The target is the PqqA binding protein from Hyphomicrobiales.

Target sequence: MSGEAPPLSPAVVPRLPRGVRFSRDEARGRFVLLAPERILEPDEIAVEILRRIDGEATLGEIVDQLARDFAAPREEVAADVEEFLRGLNEKGMIEL

Starting minibinder: SVDVENIKFDPSEDPERVFNKLVDELIKAGELSEEELERAISEFAERVVDERAKERGIEEYPNLQFYMFKSIARKLYEKRLKELQ

Modelled complex:
Amino acid sequence: MSGEAPPLSPAVVPRLPRGVRFSRDEARGRFVLLAPERILEPDEIAVEILRRIDGEATLGEIVDQLARDFAAPREEVAADVEEFLRGLNEKGMIEL
Amino acid sequence: SVDVENIKFDPSEDPERVFNKLVDELIKAGELSEEELERAISEFAERVVDERAKERGIEEYPNLQFYMFKSIARKLYEKRLKELQ
């Protein structure tokens, strides 16, 4: 199938897989994304998305929270969040 | 009104340091209408996104980056106003 992947369902509940942690570095007040073979320092956007991934909130709820919190158009937020989650999923760092 | 195009900044710096330069100019401008404030913040935030994209060789940043920068600018401005009172 050529073309882009289909949109993610708003009902999907993103989760960090076993062995992946989103953790606060208390000494520096920064966040890190820890995985078995790599350590990533998420940028400002990634931090805000990851902070709302608790294994219970749906994609739709995460988008709603971000759009509200940053006074951003919901459709634009949804596009960014989906792209971010797909990128992480391709790296094995999020389960969708 | 505030002319944001002449504000100099280093796009590689922390966003708070960059947006404090905008806030300095907003405070110097004195009393601003909500429309003037929103316009200045939006124009400068767009400039910062564009300059960071150029520096990193990226064609476009995520849309959320722009809105996050606007939120930072608003928070810094409100904080500065409280400190002056």

All structures and outcomes here are computed, not measured, so every statement about binding is a prediction from a modeled interface.

## Mutant 1

Q65E and Y67D change binder helix 3, where Gln65 packs against target Ile45, and Tyr67 lies on target Ala72 and Pro73 and hydrogen-bonds to Glu76. The mutant underperforms the starting design badly in silico. No reliable pose emerges, probably because the added acids face an already acidic surface.

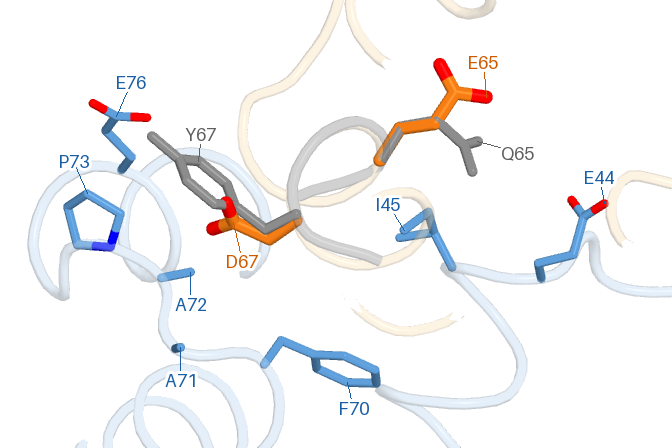
Q65E and Y67D overlaid on the starting pose near target Ile45, Pro73 and Glu76, with old side chains gray, new ones orange and target residues blue. In every panel, a dashed line is a polar contact in that particular model; the discussion ignores those that don't recur across predictions.

## Mutant 2

F19R replaces a helix 1 phenylalanine that has no stable target contact. In silico it outperforms the start and becomes the current lead. Arg19 takes over the salt bridge to target Glu44 from binder Arg52, and binder Ile72 gains contact with target Phe70. Helix 1 may be a better place from which to pair that charge.

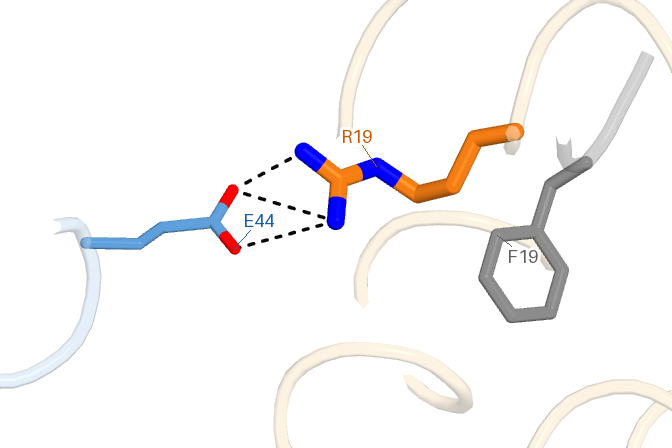
F19R beside target Glu44.

## Mutant 3

R19L, P62A, M68Y and K75R come together. Arg19 pairs with target Glu44, loop residue Pro62 touches Ile45, and in helix 3 Met68 covers target Glu44, Ile45, Glu48 and Phe70 while Lys75 grazes Asp69. The combination underperforms the current lead in silico. Leu19 loses the bridge, Tyr68 misses target Glu48, and binder Ser71 and Ile72 leave Phe70; any of these could contribute.

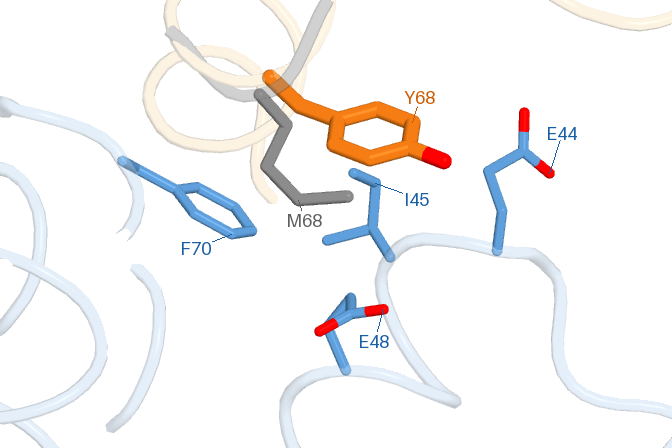
M68Y among target Glu44, Ile45, Glu48 and Phe70.

## Mutant 4

The edits are Y61R, N63D, L64F and Q65E. Loop residue Tyr61 has no lasting contact. In helix 3, Asn63 touches target Glu76, Leu64 touches Ile45, both make backbone hydrogen bonds to Asp80, and Gln65 brushes Glu44 and Ile45. In silico, this mutant underperforms. Phe64 reaches more hydrophobic surface, but the backbone bonds disappear, and the new acids may be repelled.

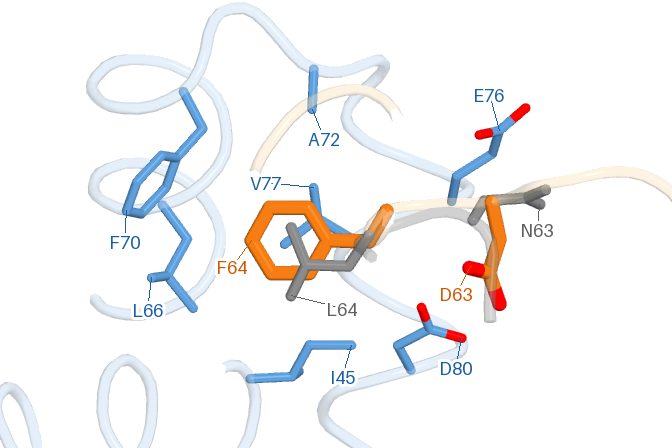
L64F and N63D near target Ile45, Phe70, Glu76 and Asp80.

## Mutant 5

P15Y and R19N alter the helix 1 residues touching target Glu44, while N63Y and L64I alter those bonded to Asp80. The result underperforms by a wide margin in silico. It has no dependable pose, perhaps because both attachment points are disturbed at once.

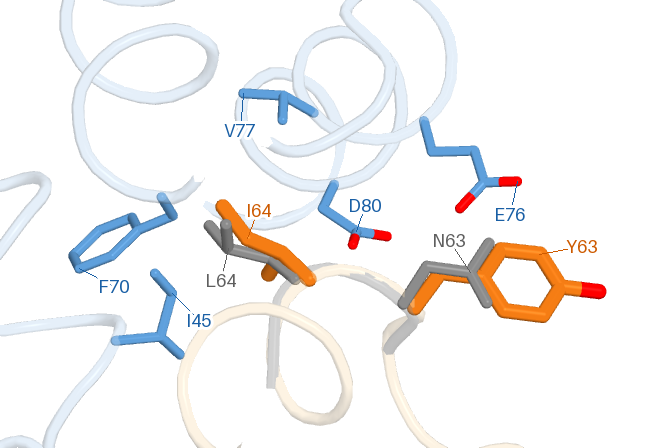
L64I and N63Y near target Ile45, Glu76 and Asp80.

## Mutant 6

R19K swaps the arginine paired with target Glu44 for another cation. Lysine underperforms arginine in silico. The salt bridge survives, so charge alone seems insufficient; arginine's broad guanidinium group may engage the carboxylate better.

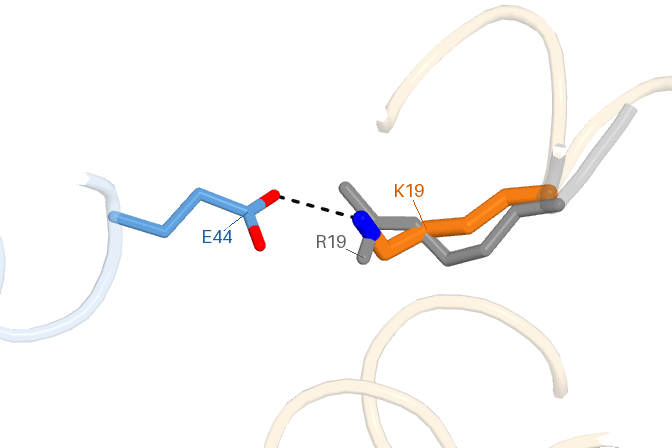
R19K beside target Glu44.

## Mutant 7

N63K and Q65A replace the asparagine against target Glu76 and Asp80 and the glutamine skimming Glu44 and Ile45. Together they outperform the current lead in silico and are carried forward. Lys63 keeps the old contacts, and Ala65 packs on target Ile45. A positive charge among acids and a compact group against isoleucine are both plausible gains, though their effects are not separated.

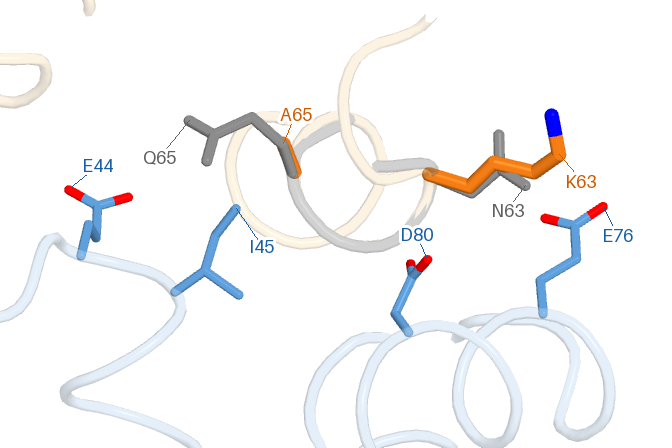
N63K and Q65A with target Glu44, Ile45, Glu76 and Asp80.

## Mutant 8

K63I, A65I, M68Q and S71F run along helix 3. Lys63 meets target Glu76 and Asp80, Ala65 meets Ile45, Met68 spans Glu44 to Phe70, and Ser71 touches Phe70. This set underperforms heavily in silico. It cannot be placed with confidence; crowding at 65 and 71 or polarity at 68 could be responsible.

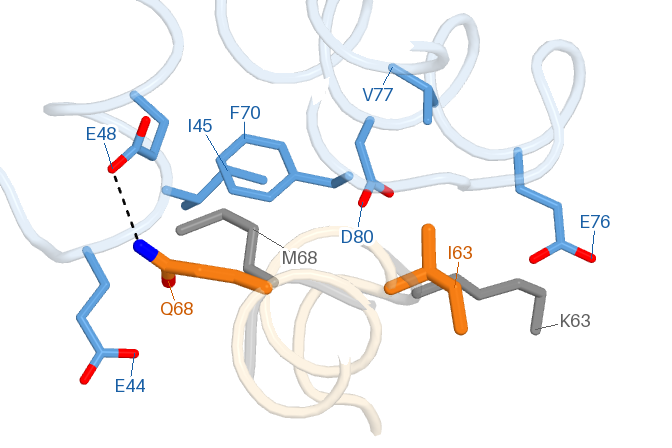
M68Q and K63I near target Ile45, Phe70, Glu76 and Asp80.

## Mutant 9

Y67R replaces the helix 3 tyrosine that rests on target Ala72 and Pro73 and hydrogen-bonds to Glu76. In silico, the mutant greatly underperforms. Arg67 keeps the packing and forms a salt bridge with target Glu76, so the contacts do not explain the drop. A flat ring may simply suit the proline better.

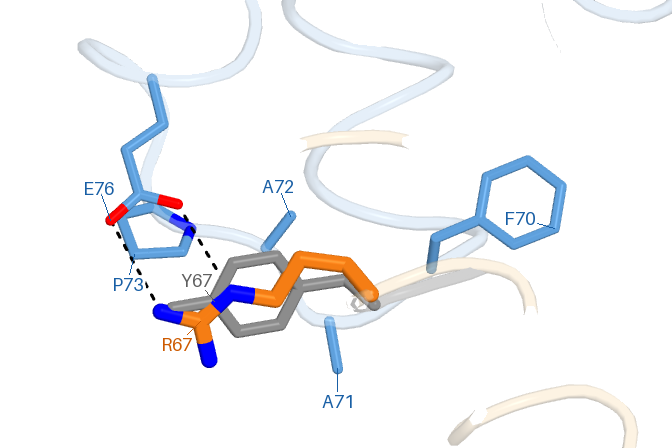
Y67R beside target Ala72, Pro73 and Glu76.

## Mutant 10

E5S changes a loop residue without a stable contact, while R19F, K63N and A65Q restore the starting residues facing target Glu44, Glu76 and Ile45. The mutant falls far short, underperforming the current lead in silico. Binder Arg52 resumes the Glu44 bridge, and binder Pro15 and Ile72 lose their contacts. Undoing the earlier gains probably accounts for the decline.

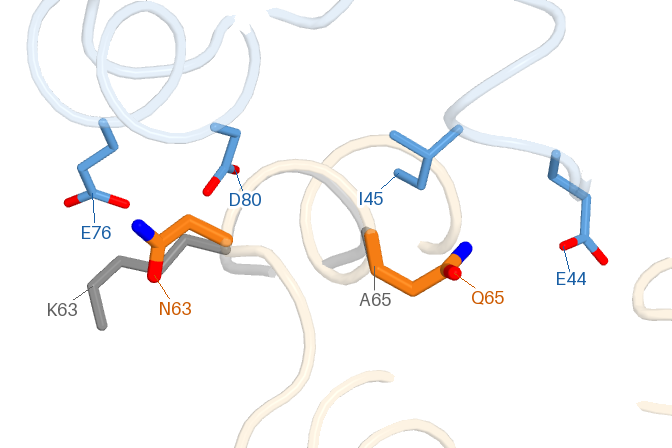
K63N and A65Q with target Glu44, Ile45, Glu76 and Asp80.

## Mutant 11

P62Y replaces the loop proline that packs against target Ile45. It underperforms in silico. Tyr62 lies on target Asp80 and Glu83 instead, which may not make up for losing the Ile45 contact and proline's rigidity.

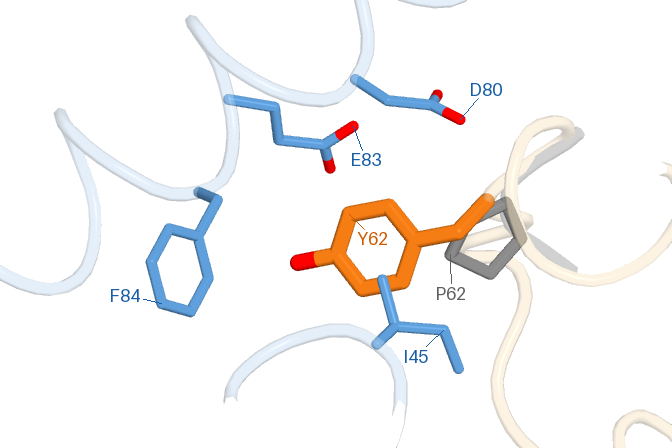
P62Y near target Ile45, Asp80, Glu83 and Phe84.

## Mutant 12

P62Y returns with R52Y, E59K and S71A. Pro62 touches target Ile45 and Ser71 touches Phe70, while binder Arg52 (helix 2) and Glu59 (loop) hold no steady contact. This combination outperforms in silico and becomes the current lead.

Tyr52 hydrogen-bonds to target Asp43, Tyr62 now also reaches Phe84, and Ala71 stays on Phe70. Lys59 has no steady partner but makes the binder less acidic. Since P62Y alone underperforms, the gain appears to need at least one of its companions.

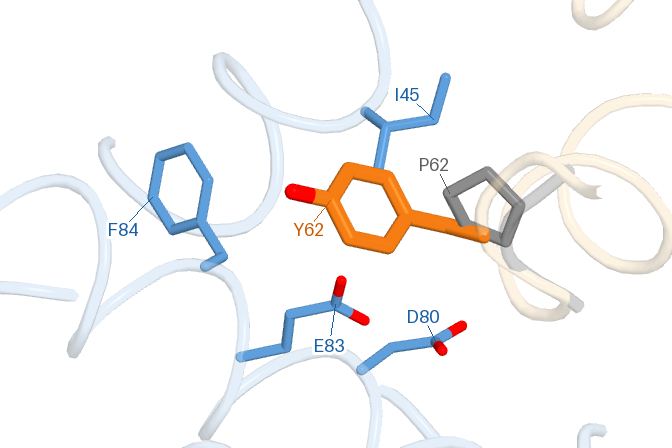
P62Y with target Ile45, Asp80, Glu83 and Phe84.

## Mutant 13

Y52M and Y61F replace tyrosines that, in the current lead, hydrogen-bond to target Asp43; Tyr61 also touches Ile45. In silico the pair underperforms. Phe61 keeps the packing, but the hydrogen bonds vanish, as does binder Arg56's salt bridge to Asp43. That carboxylate apparently favors polar partners.

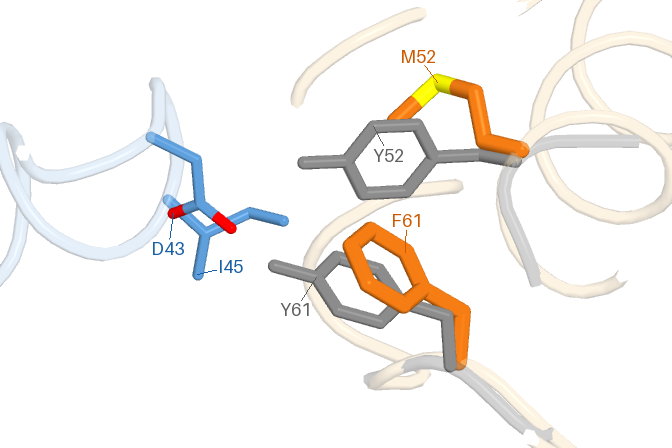
Y61F and Y52M near target Asp43 and Ile45.

## Mutant 14

K63Y and I72F put rings in helix 3, where Lys63 meets target Glu76 and Asp80 and Ile72 meets Phe70. The current lead stays, as the mutant underperforms in silico. Both rings add contacts, but binder Tyr62 leaves target Asp80 and Glu83, and binder Arg56 leaves Asp43. Extra bulk may shift the fit.

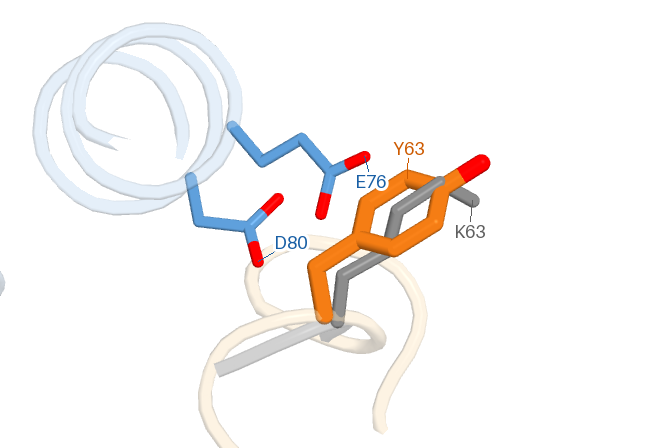
K63Y beside target Glu76 and Asp80.

## Mutant 15

A65M lengthens the helix 3 side chain against target Ile45. Methionine underperforms alanine in silico. It still touches Ile45, but binder Arg56 loses its bridge to target Asp43, suggesting that a larger group nudges the binder out of position.

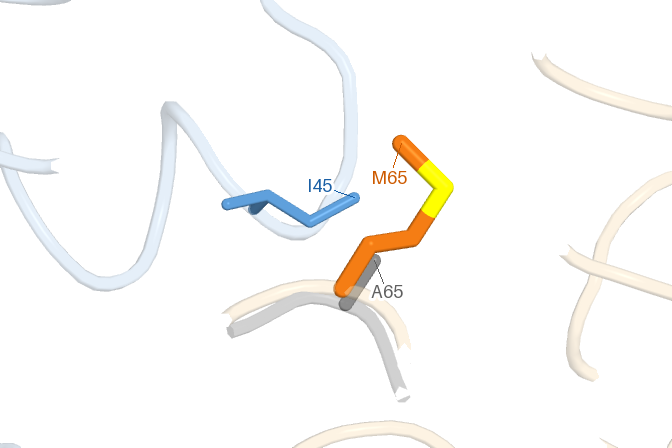
A65M against target Ile45.

## Mutant 16

R19A trims away the arginine paired with target Glu44. The mutant underperforms sharply in silico. Ala19 makes no stable contact, binder Arg56 switches from target Asp43 to Glu44, and binder Tyr62 slips off Asp80 and Glu83. Arg19 thus seems to steady the wider interface.

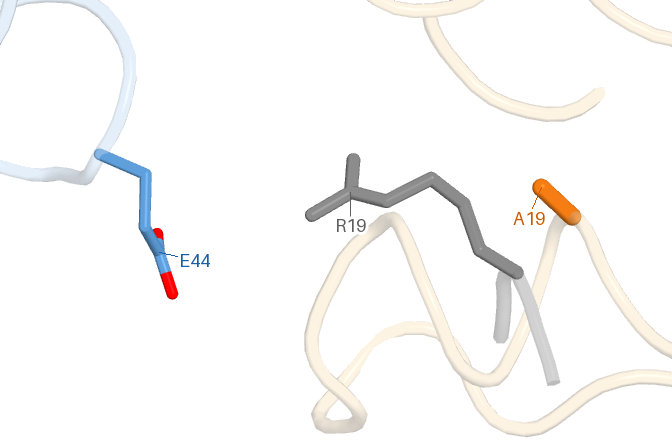
R19A near target Glu44.

## Mutant 17

Y62H and L64Q replace the loop tyrosine on target Asp80, Glu83 and Phe84 and the leucine now nestled against Ile45, Leu66, Phe70 and Asp80. In silico this mutant underperforms severely. No convincing pose is found, plausibly because polar glutamine suits the hydrophobic patch poorly, though His62 may contribute.

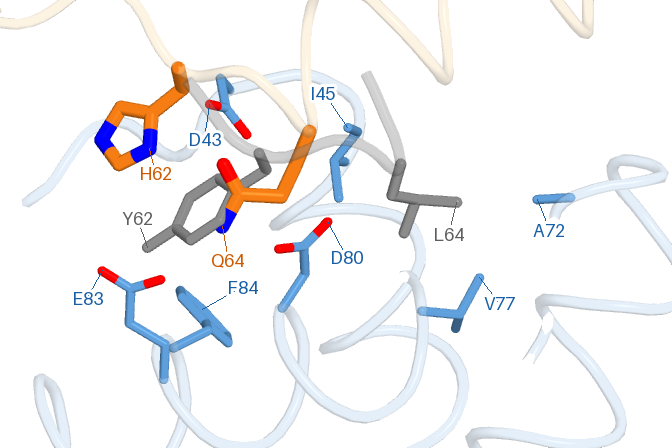
L64Q and Y62H near target Ile45, Asp80, Glu83 and Phe84.

## Mutant 18

Y62N and L64F change those same positions, joined by Y67I and A71V, where the old residues touch target Ala72 and Pro73, and Phe70, respectively. The set underperforms by a large margin in silico. Its pose is uncertain; losing the tyrosine rings while enlarging 64 and 71 may spoil the fit.

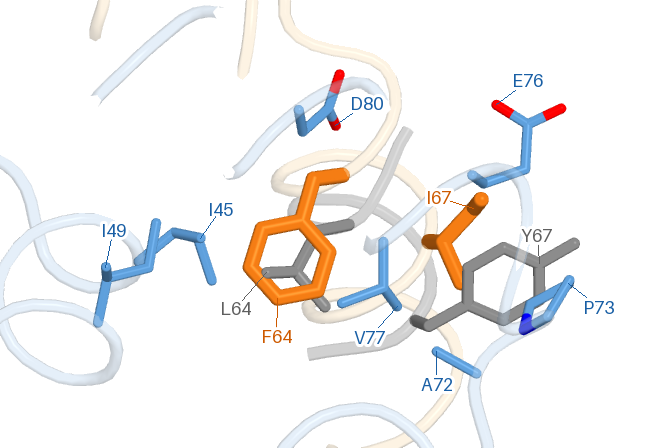
L64F and Y67I near target Ile45, Pro73, Glu76 and Asp80.

## What the target wants

The best design is mutant 12, carrying F19R, R52Y, E59K, P62Y, N63K, Q65A and S71A. It far outperforms the start in silico and has a confidently predicted interface.

Final sequence: SVDVENIKFDPSEDPERVRNKLVDELIKAGELSEEELERAISEFAERVVDEYAKERGIKEYYKLAFYMFKAIARKLYEKRLKELQ

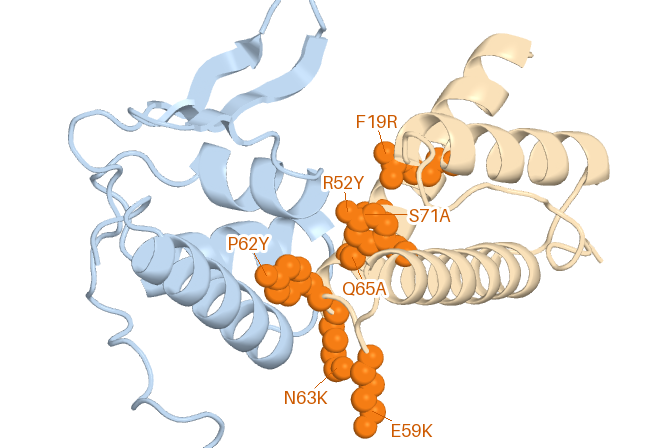
The final complex, with the target pale blue, the binder pale orange and side chains that differ from the start as orange spheres.

The predictions favor a hydrophobic center surrounded by partners for the target's acids. Binder Leu64 and Met68 cover target Ile45 and Phe70, flanked by small Ala65 and Ala71 and by Ile72. Binder Tyr67 supplies a ring against target Ala72 and Pro73.

At the rim, the predictions favor arginine at binder position 19 for target Glu44, and polar donors, Tyr52, Arg56 and Tyr61, for Asp43. Binder Lys63 sits by target Glu76, and the backbone at 63 and 64 bonds to Asp80. Binder Tyr62 is favored only in the company of other edits.

The predictions disfavor replacing Arg19 or Tyr67 and enlarging Ala65. Mutants that add acids to helix 3 or make 64 or 68 polar also fare poorly, though always alongside other edits. An extra contact or salt bridge does not by itself improve predicted binding.